Student: How does a nanobody grip a site where small nonpolar patches lie among charged side chains and exposed backbone? The target is a secreted protein from Actinomycetes, or possibly one domain of it.

Target: MTVFAALGTAVASTAAPALADGDNSIKVTGVGPENVGVDYTCASNAGVVAIKALAGAPDADRPSASGAQSPVTCDGSPQSDVVVLTGAKLAKGQQVQVRVALVTGDDTVVSGYANVYTLG

Starting nanobody: QVQLQESGGGLVQPGSSLRLSCAASGFTFGPFGMHWVRQAPGKGPEWVSIISDDGGDTNYATSVKGRFSISRDNPSKTLYLQMNSLRPEDSAVYYCARDYLPGNGRWYPLPFYYRGQGTQVTVSS

This is the structural model for those sequences.
């Protein structure tokens, strides 16, 4: 009799996709010389308190600019915001790696997003 | 262990198309953003394209935008690069590269992490 054993095997195969599940997401909608636009959603129980952003040359060992935006709205609904960057201004005409994250009060990343843009 | 294997390169004439494939194994493919990177002889690596974990967000280097298209098939753990209207300046070894997990918030220099052995594309008349 094999039916009850199949339940355990199906559950084990889904562990990795759970990182993308739930009410928490963020993506970049625009990049300027000193700011990053984002769309995000976070659950009220996720503990998210801020959006953090890092930007710089894609091949650089460290970001050249960074920022944080608080407060955030975490009620499960879609939100838009802008993270102001400090540090070096992002250069027009060059490729820029941008990473953004929803973070908790102890700087734990709940969700994040990375992309590469050419500033126009 | 992470393994990426590129294929589909070749010698073609200007204006031709090629489709590159990247077979992934040794890790859970779906949660990772993926990149294409290329390197011509005597030059440093050039980032070409990125695709998000679910395939919904893509971006391209200015030199290839409008001609190249990145895609992925998560069930088969395969990344693709459709290259149209190829030019001699596109000649390079092309590598696929895994990003770190999307959304970990940490900085990594691109394109040096978790890439395959590469596939040669040569565009000449």
């Amino acid at each position: 009799m094999t039916v009850f054993a199949a339940l355990g095997t199906a559950v084990a195969s889904t562990a990795a996709p759970a990182l993308a599940d739930g009410d928490n997401s963020i993506k970049v909608t625009g990049v300027g010389p000193e700011n990053v636009g984002v769309d995000y959603t976070c659950a009220s129980n996720a503990g998210v308190v801020a959006i953090k952003a890092l930007a710089g040359a894609p091949d650089a060992d460290r970001p050249s600019a960074s920022g944080a935006q608080s407060p955030v709205t975490c009620d499960g609904s879609p939100q838009s915001d802008v993270v102001v960057l400090t540090g070096a201004k992002l250069a027009k005409g060059q490729q820029v790696q941008v990473r953004v994250a929803l973070v908790t009060g102890d700087d734990t990343v709940v969700s994040g997003y990375a992309n590469v843009y050419t500033l126009g | 262990q992470v393994q990426l294997q590129e294929s589909g390169g070749g010698l073609v004439q200007p204006g031709s198309s090629l489709r590159l494939s990247c077979a992934a194994s040794g890790f859970t493919f779906g949660p990772f953003g993926m990149h294409w990177v290329r390197q011509a002889p005597g030059k440093g690596p050039e980032w070409v394209s990125i695709i998000s974990d679910d395939g919904g967000d893509t971006n391209y280097a200015t030199s290839v935008k409008g001609r190249f298209s990145i895609s992925r098939d998560n069930p088969s753990k395969t990344l693709y690069l459709q290259m149209n209207s190829l030019r001699p300046e596109d000649s390079a070894v092309y590598y696929c590269a895994r990003d770190y997990l999307p959304g970990n918030g940490r900085w990594y220099p691109l394109p040096f992490y978790y890439r395959g052995q590469g596939t040669q594309v040569t565009v000449s008349s």

Tutor: It has to cover those patches while finding partners for the polar groups it buries. Every structure and effect here is computed, with no confirmation by experiment. Numbering runs sequentially along each chain, not by an antibody scheme.

Student: The first step changes the binder's CDR3 loop: Pro109 to Val and Phe112 to Leu. What happens?

Tutor: Pro109 rests on target Asp59, while Phe112 has no stable partner. The pair ranks worse, and no reliable pose emerges. Either change might disturb the loop's shape.

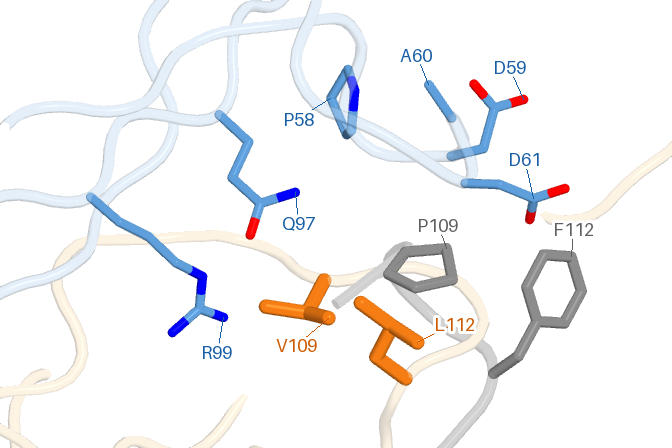
Pro109 to Val and Phe112 to Leu near target Asp59 and Gln97, with old side chains gray, new ones orange and target residues blue. Only one of the repeated predictions is pictured each time, with dashes for its possible hydrogen bonds; the text follows the consensus of the predictions, so the two can differ.

Student: What about Leu101 to His, also in CDR3?

Tutor: Leu101 makes no lasting contact. The predicted effect is positive, and this becomes the current lead. His101 meets target Val109 and Gly112, and binder Tyr60 gains a backbone hydrogen bond to target Gln95. The pose shifts, which may matter more than histidine's own contacts.

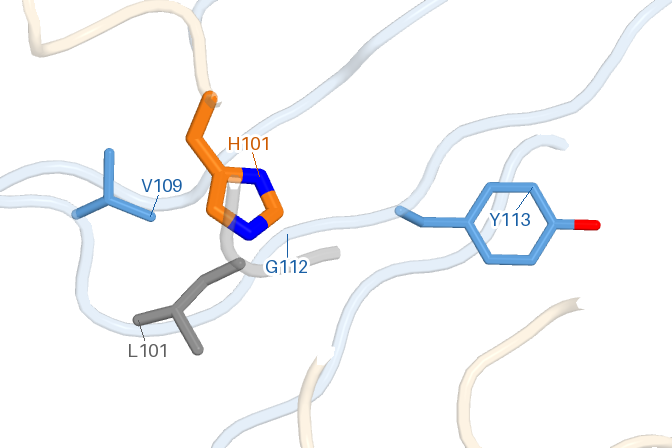
Leu101 to His beside target Val109, Gly112 and Tyr113.

Student: And Pro102 to Trp?

Tutor: Pro102 lies against target Leu54, Arg99 and Ala101. The change is predicted to be tolerated, but is not kept. Tryptophan only grazes target Asp107 and Val109, so proline's packing seems dispensable.

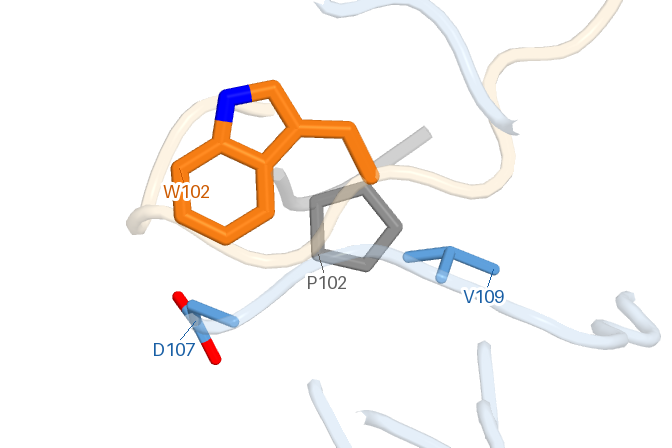
Pro102 to Trp near target Asp107 and Val109.

Student: How does Pro109 to Gly fare?

Tutor: Pro109 now sits against target Asp61. The modelled interaction gets weaker. Glycine just brushes target Ala60 and Asp61, and its flexibility may loosen the loop.

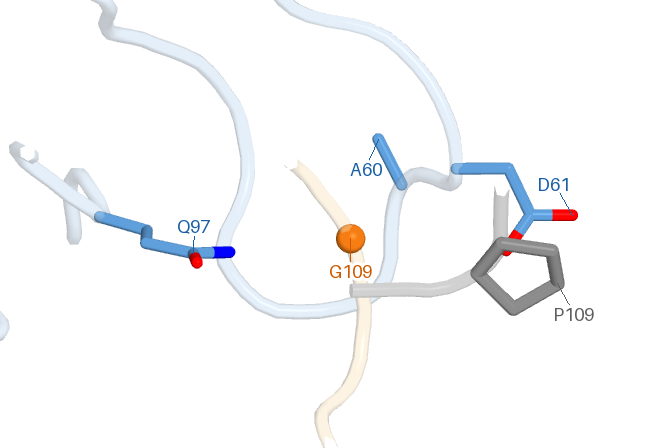
Pro109 to Gly near target Ala60, Asp61 and Gln97.

Student: Suppose Tyr100 to Asn comes with His101 to Asp?

Tutor: Tyr100's backbone hydrogen-bonds to target Arg99, and His101 covers target Val109 and Gly112. The predicted effect is negative. Asn100 bonds to Arg99, but Asp101 finds no partner, and the shifted pose loses binder Tyr60's bond. Those losses may explain it, though neither change can be singled out.

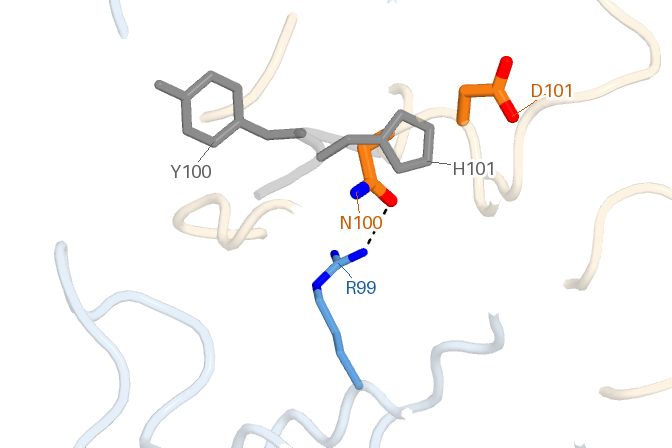
Tyr100 to Asn and His101 to Asp near target Arg99.

Student: What does Ile50 to Phe do in CDR2?

Tutor: Ile50 fits against Ala114 and Asn115 on a target strand. The variant ranks far worse and cannot be placed with confidence. The ring is probably too bulky there.

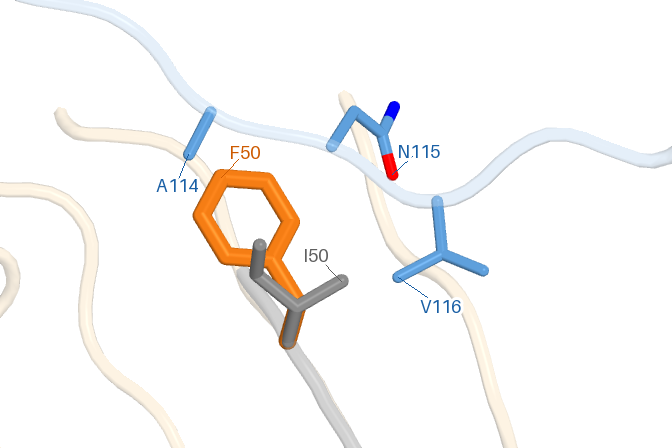
Ile50 to Phe beside target Ala114, Asn115 and Val116.

Student: And Pro102 to Ala with Pro109 to Asn?

Tutor: Pro102 touches target Leu54, Arg99 and Ala101, and Pro109 touches target Asp61. The ranking hardly moves, so the current lead stays. Ala102 skims target Val109, and Asn109 skims target Gln97 and Arg99. Neither proline appears essential.

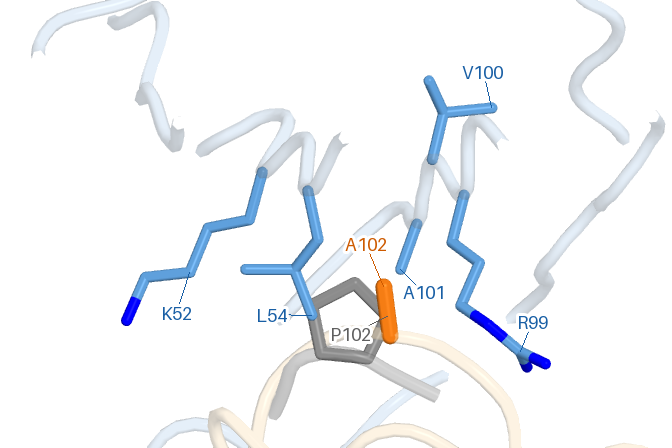
Pro102 to Ala near target Leu54, Arg99 and Ala101.

Student: What comes of Tyr108 to His in CDR3?

Tutor: Tyr108 has no consistent target contact in the current lead. The variant is expected to be a weaker binder. Histidine scarcely reaches target Arg99, and the contacts do not explain the loss.

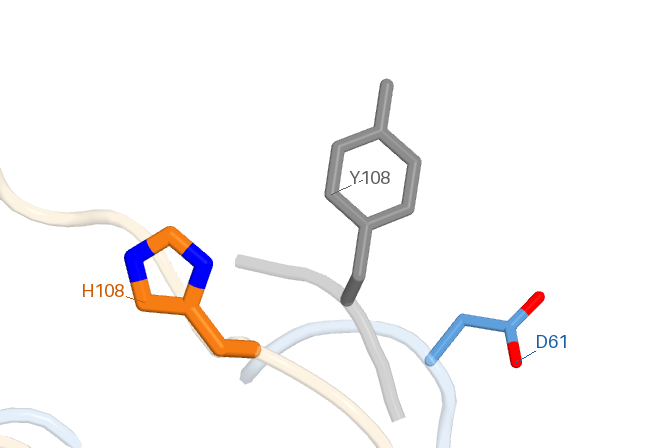
Tyr108 to His near target Asp61.

Student: How about Phe29 to Arg in CDR1 with Trp107 to Phe in CDR3?

Tutor: Phe29 has no regular partner, while Trp107 spreads over target Leu54, Asp61, Arg62, Pro63 and Arg99. The pair is predicted to be advantageous, and both changes are carried forward. Arg29 makes no stable contact, and Phe107 keeps Leu54, Pro63 and Arg99. The smaller ring may fit better, but this step cannot divide the credit.

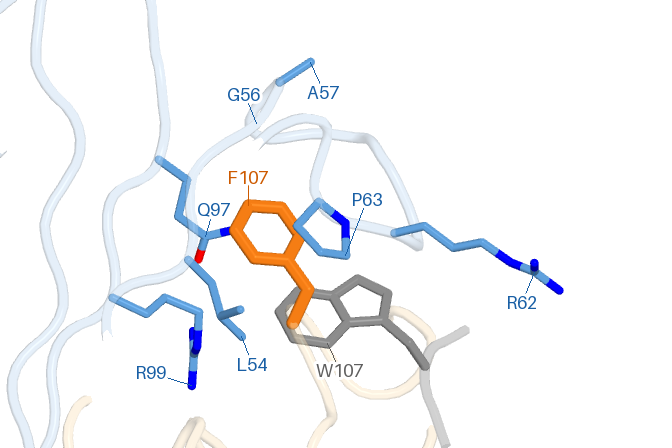
Trp107 to Phe among target Leu54, Pro63 and Arg99.

Student: What follows from Asp57 to Asn in CDR2?

Tutor: Asp57 forms a salt bridge with target Lys27, and both leans on and hydrogen-bonds to target Tyr113. The change is predicted to be severely damaging, leaving no dependable pose. Asparagine is similar in size but neutral, so the charge probably matters.

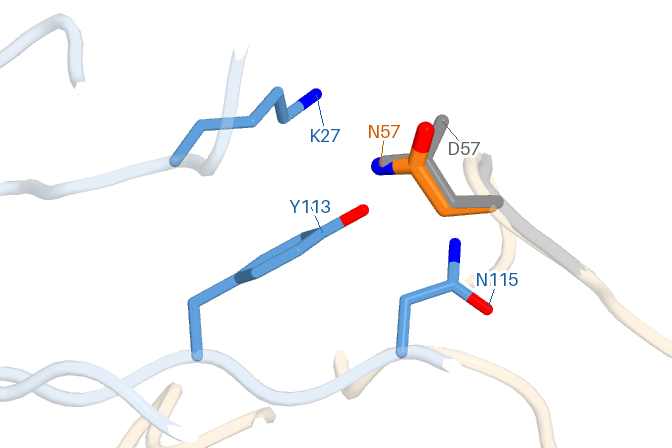
Asp57 to Asn beside target Lys27 and Tyr113.

Student: And Pro31 to Leu in CDR1 with Ile50 to Lys?

Tutor: Pro31 has no settled contact, and Ile50 sits on target Ala114 and Asn115. The modelled interaction gets much weaker, and the pose is uncertain. Burying lysine's charge could be costly, although Leu31 may contribute.

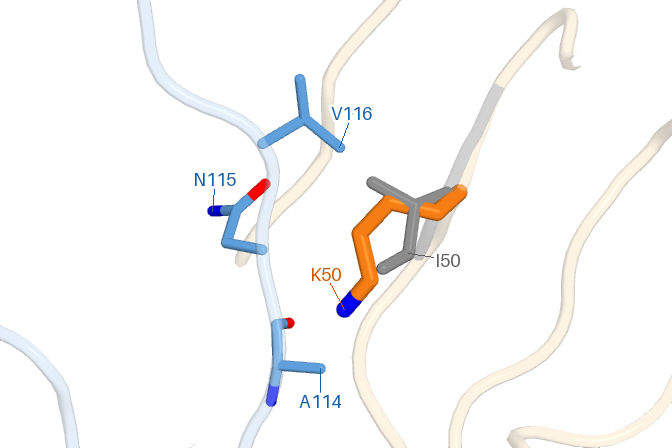
Ile50 to Lys beside target Ala114, Asn115 and Val116.

Student: Back in CDR3, what of Asn104 to Lys with Phe107 to Pro?

Tutor: Asn104 lightly touches target Asp107 and Val109, while binder Phe107 presses on target Leu54, Pro63 and Arg99. The predicted effect is strongly negative, with no trustworthy placement. Losing the aromatic ring and constraining the backbone are plausible causes, but lysine's share is unknown.

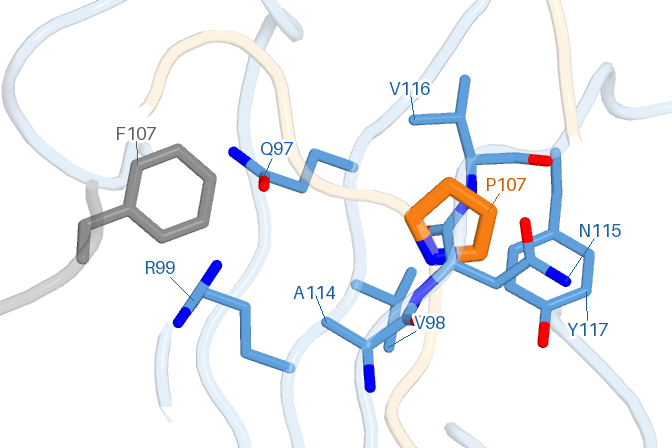
Phe107 to Pro with target Gln97, Arg99 and Val116.

Student: Does Arg106 to Lys matter?

Tutor: Arg106 has no steady hold on the target. The variant ranks about the same and is set aside. Lysine has no hold either, as might be expected when exchanging exposed positive residues.

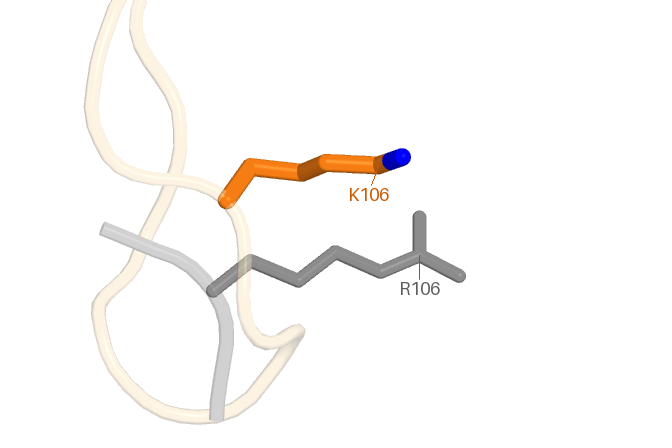
Arg106 to Lys, with no target residue close enough to draw.

Student: What about His101 to Ser?

Tutor: His101 now touches target Gly112. The predicted effect is neutral, and histidine stays. Serine loses that contact, suggesting it contributes little in this design.

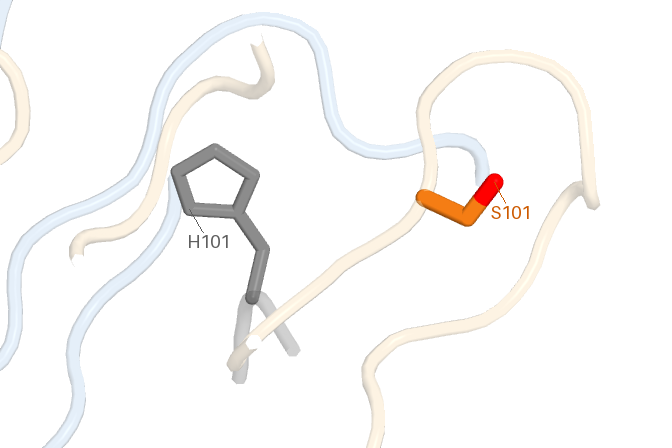
His101 to Ser, with no target residue within drawing range.

Student: And Ile50 to Thr with Tyr114 to Asn in CDR3?

Tutor: Ile50 covers target Ala114 and Asn115, while binder Tyr114 has no persistent contact. This is expected to be a much weaker binder. Thr50 keeps only Asn115, and Asn114 stays unengaged. The pose shifts, adding contacts such as binder Ser52 on target Tyr113, but pulling binder Trp47 off target Pro58 and Asp59. Threonine may be too small and polar, or the tyrosine may have supported CDR3.

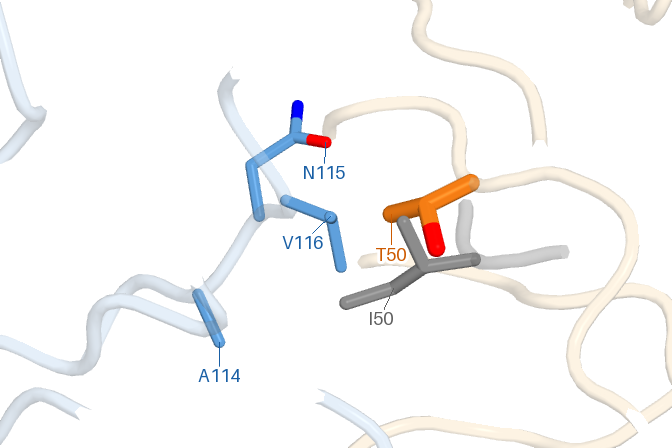
Ile50 to Thr beside target Ala114, Asn115 and Val116.

Student: How do His101 to Leu and Arg106 to Trp fare together?

Tutor: His101 rests on target Gly112, and Arg106 lacks a partner. The pair ranks better and becomes the current lead. Leu101 makes no lasting contact, but Trp106 lies against target Pro63 and Arg99. In the shifted pose, binder Asp99 gains a backbone hydrogen bond to target Arg99, and binder Tyr100 meets target Val109. The added aromatic surface may help, though its effect is not isolated.

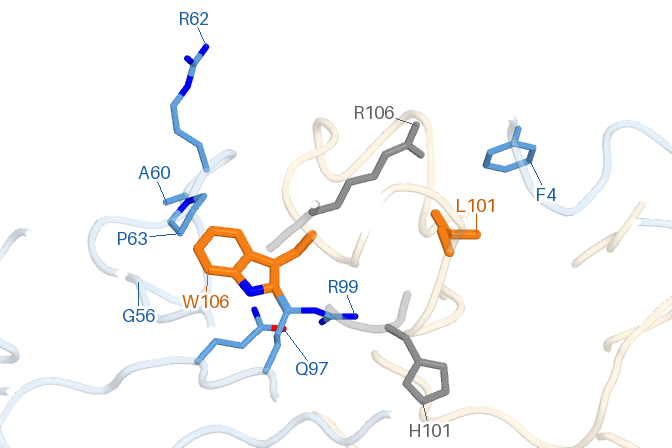
His101 to Leu and Arg106 to Trp, with target Pro63 and Arg99.

Student: What does Phe107 to Trp do in this setting?

Tutor: Phe107 touches target Leu54 and Pro63. The variant ranks far worse. Tryptophan keeps both, adds target Ala55, Gly56, Arg62 and Gln97, and hydrogen-bonds to target Ala60's backbone. The pose shifts, and binder residues 108 to 110 gain contacts, but Trp47 leaves target Pro58 and Asp59, and binder Asp99 loses its backbone bond. The larger ring seems to gain local contacts at the expense of the overall fit.

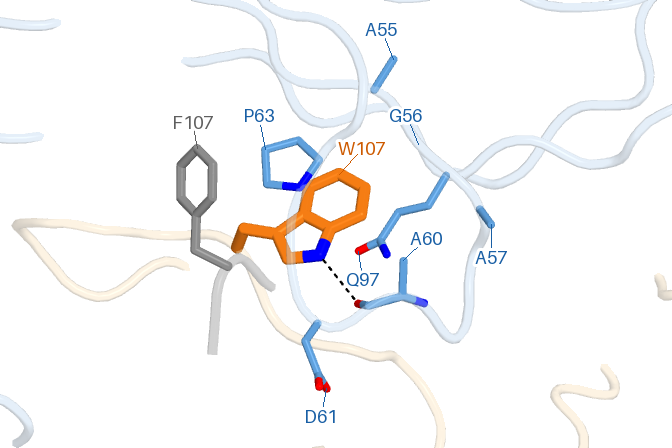
Phe107 to Trp among target Ala55, Ala60, Pro63 and Gln97.

Student: And Met34 to Leu in CDR1?

Tutor: Met34 has no stable target contact. The modelled interaction gets stronger, and the change is kept. Leu34 has none either, but the pose shifts: binder Pro31 reaches target Val109 and Gly112, and binder Phe32 meets target Arg99. Binder Arg29 gives up a salt bridge it has meanwhile formed with target Asp21. Leucine may reposition CDR1 from within.

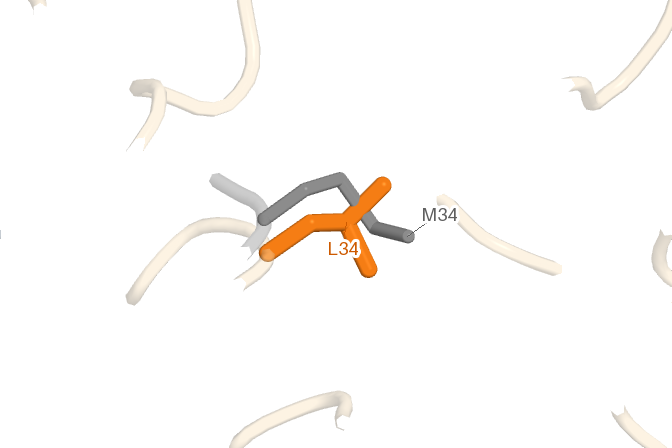
Met34 to Leu, with no target residue near enough to show.

Student: Which design ranks best overall?

Tutor: The one carrying Phe29 to Arg, Met34 to Leu, Arg106 to Trp and Trp107 to Phe. It ranks far better than the start, with a confidently predicted interface.

Its sequence: QVQLQESGGGLVQPGSSLRLSCAASGFTRGPFGLHWVRQAPGKGPEWVSIISDDGGDTNYATSVKGRFSISRDNPSKTLYLQMNSLRPEDSAVYYCARDYLPGNGWFYPLPFYYRGQGTQVTVSS

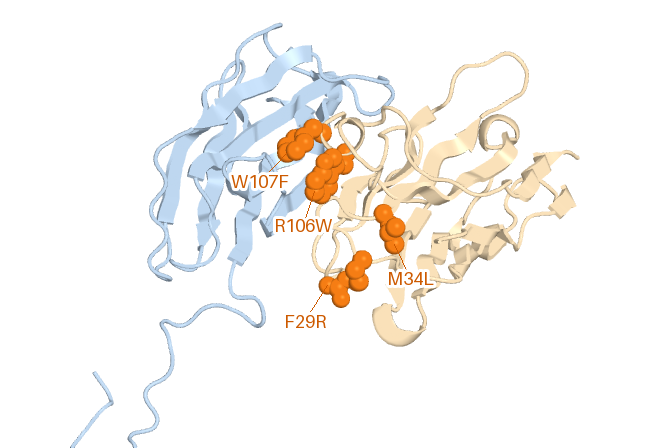
The whole final complex, with the target pale blue, the binder pale orange and side chains that differ from the start as orange spheres.

Student: So what does this target want from a binder?

Tutor: The predictions favor a negative charge at binder position 57, facing target Lys27 and Tyr113, and a medium-sized nonpolar side chain at 50, against target Ala114 and Asn115. At binder position 107 they prefer phenylalanine, resting on target Leu54. They also favor Leu34 behind the interface and, less certainly, Trp106, which ends up on target Val109.

Other binder contacts are modelled but not tested individually. Asp99 forms a salt bridge with target Arg99, while Pro31 and Phe32 cover the patch around target Val109 and Gly112. Trp47 and Asn59 hold target Val116, and framework residues Tyr60 and Thr62 make backbone hydrogen bonds to target Gln95.

In the binder, the predictions argue against neutralizing Asp57, and against Phe50, Trp107, His108 or Gly109. Lys50, Thr50 and Pro107 also look risky, though each appears only alongside another change. Side chains that preserve the overall fit are favored over those that simply touch more of the target.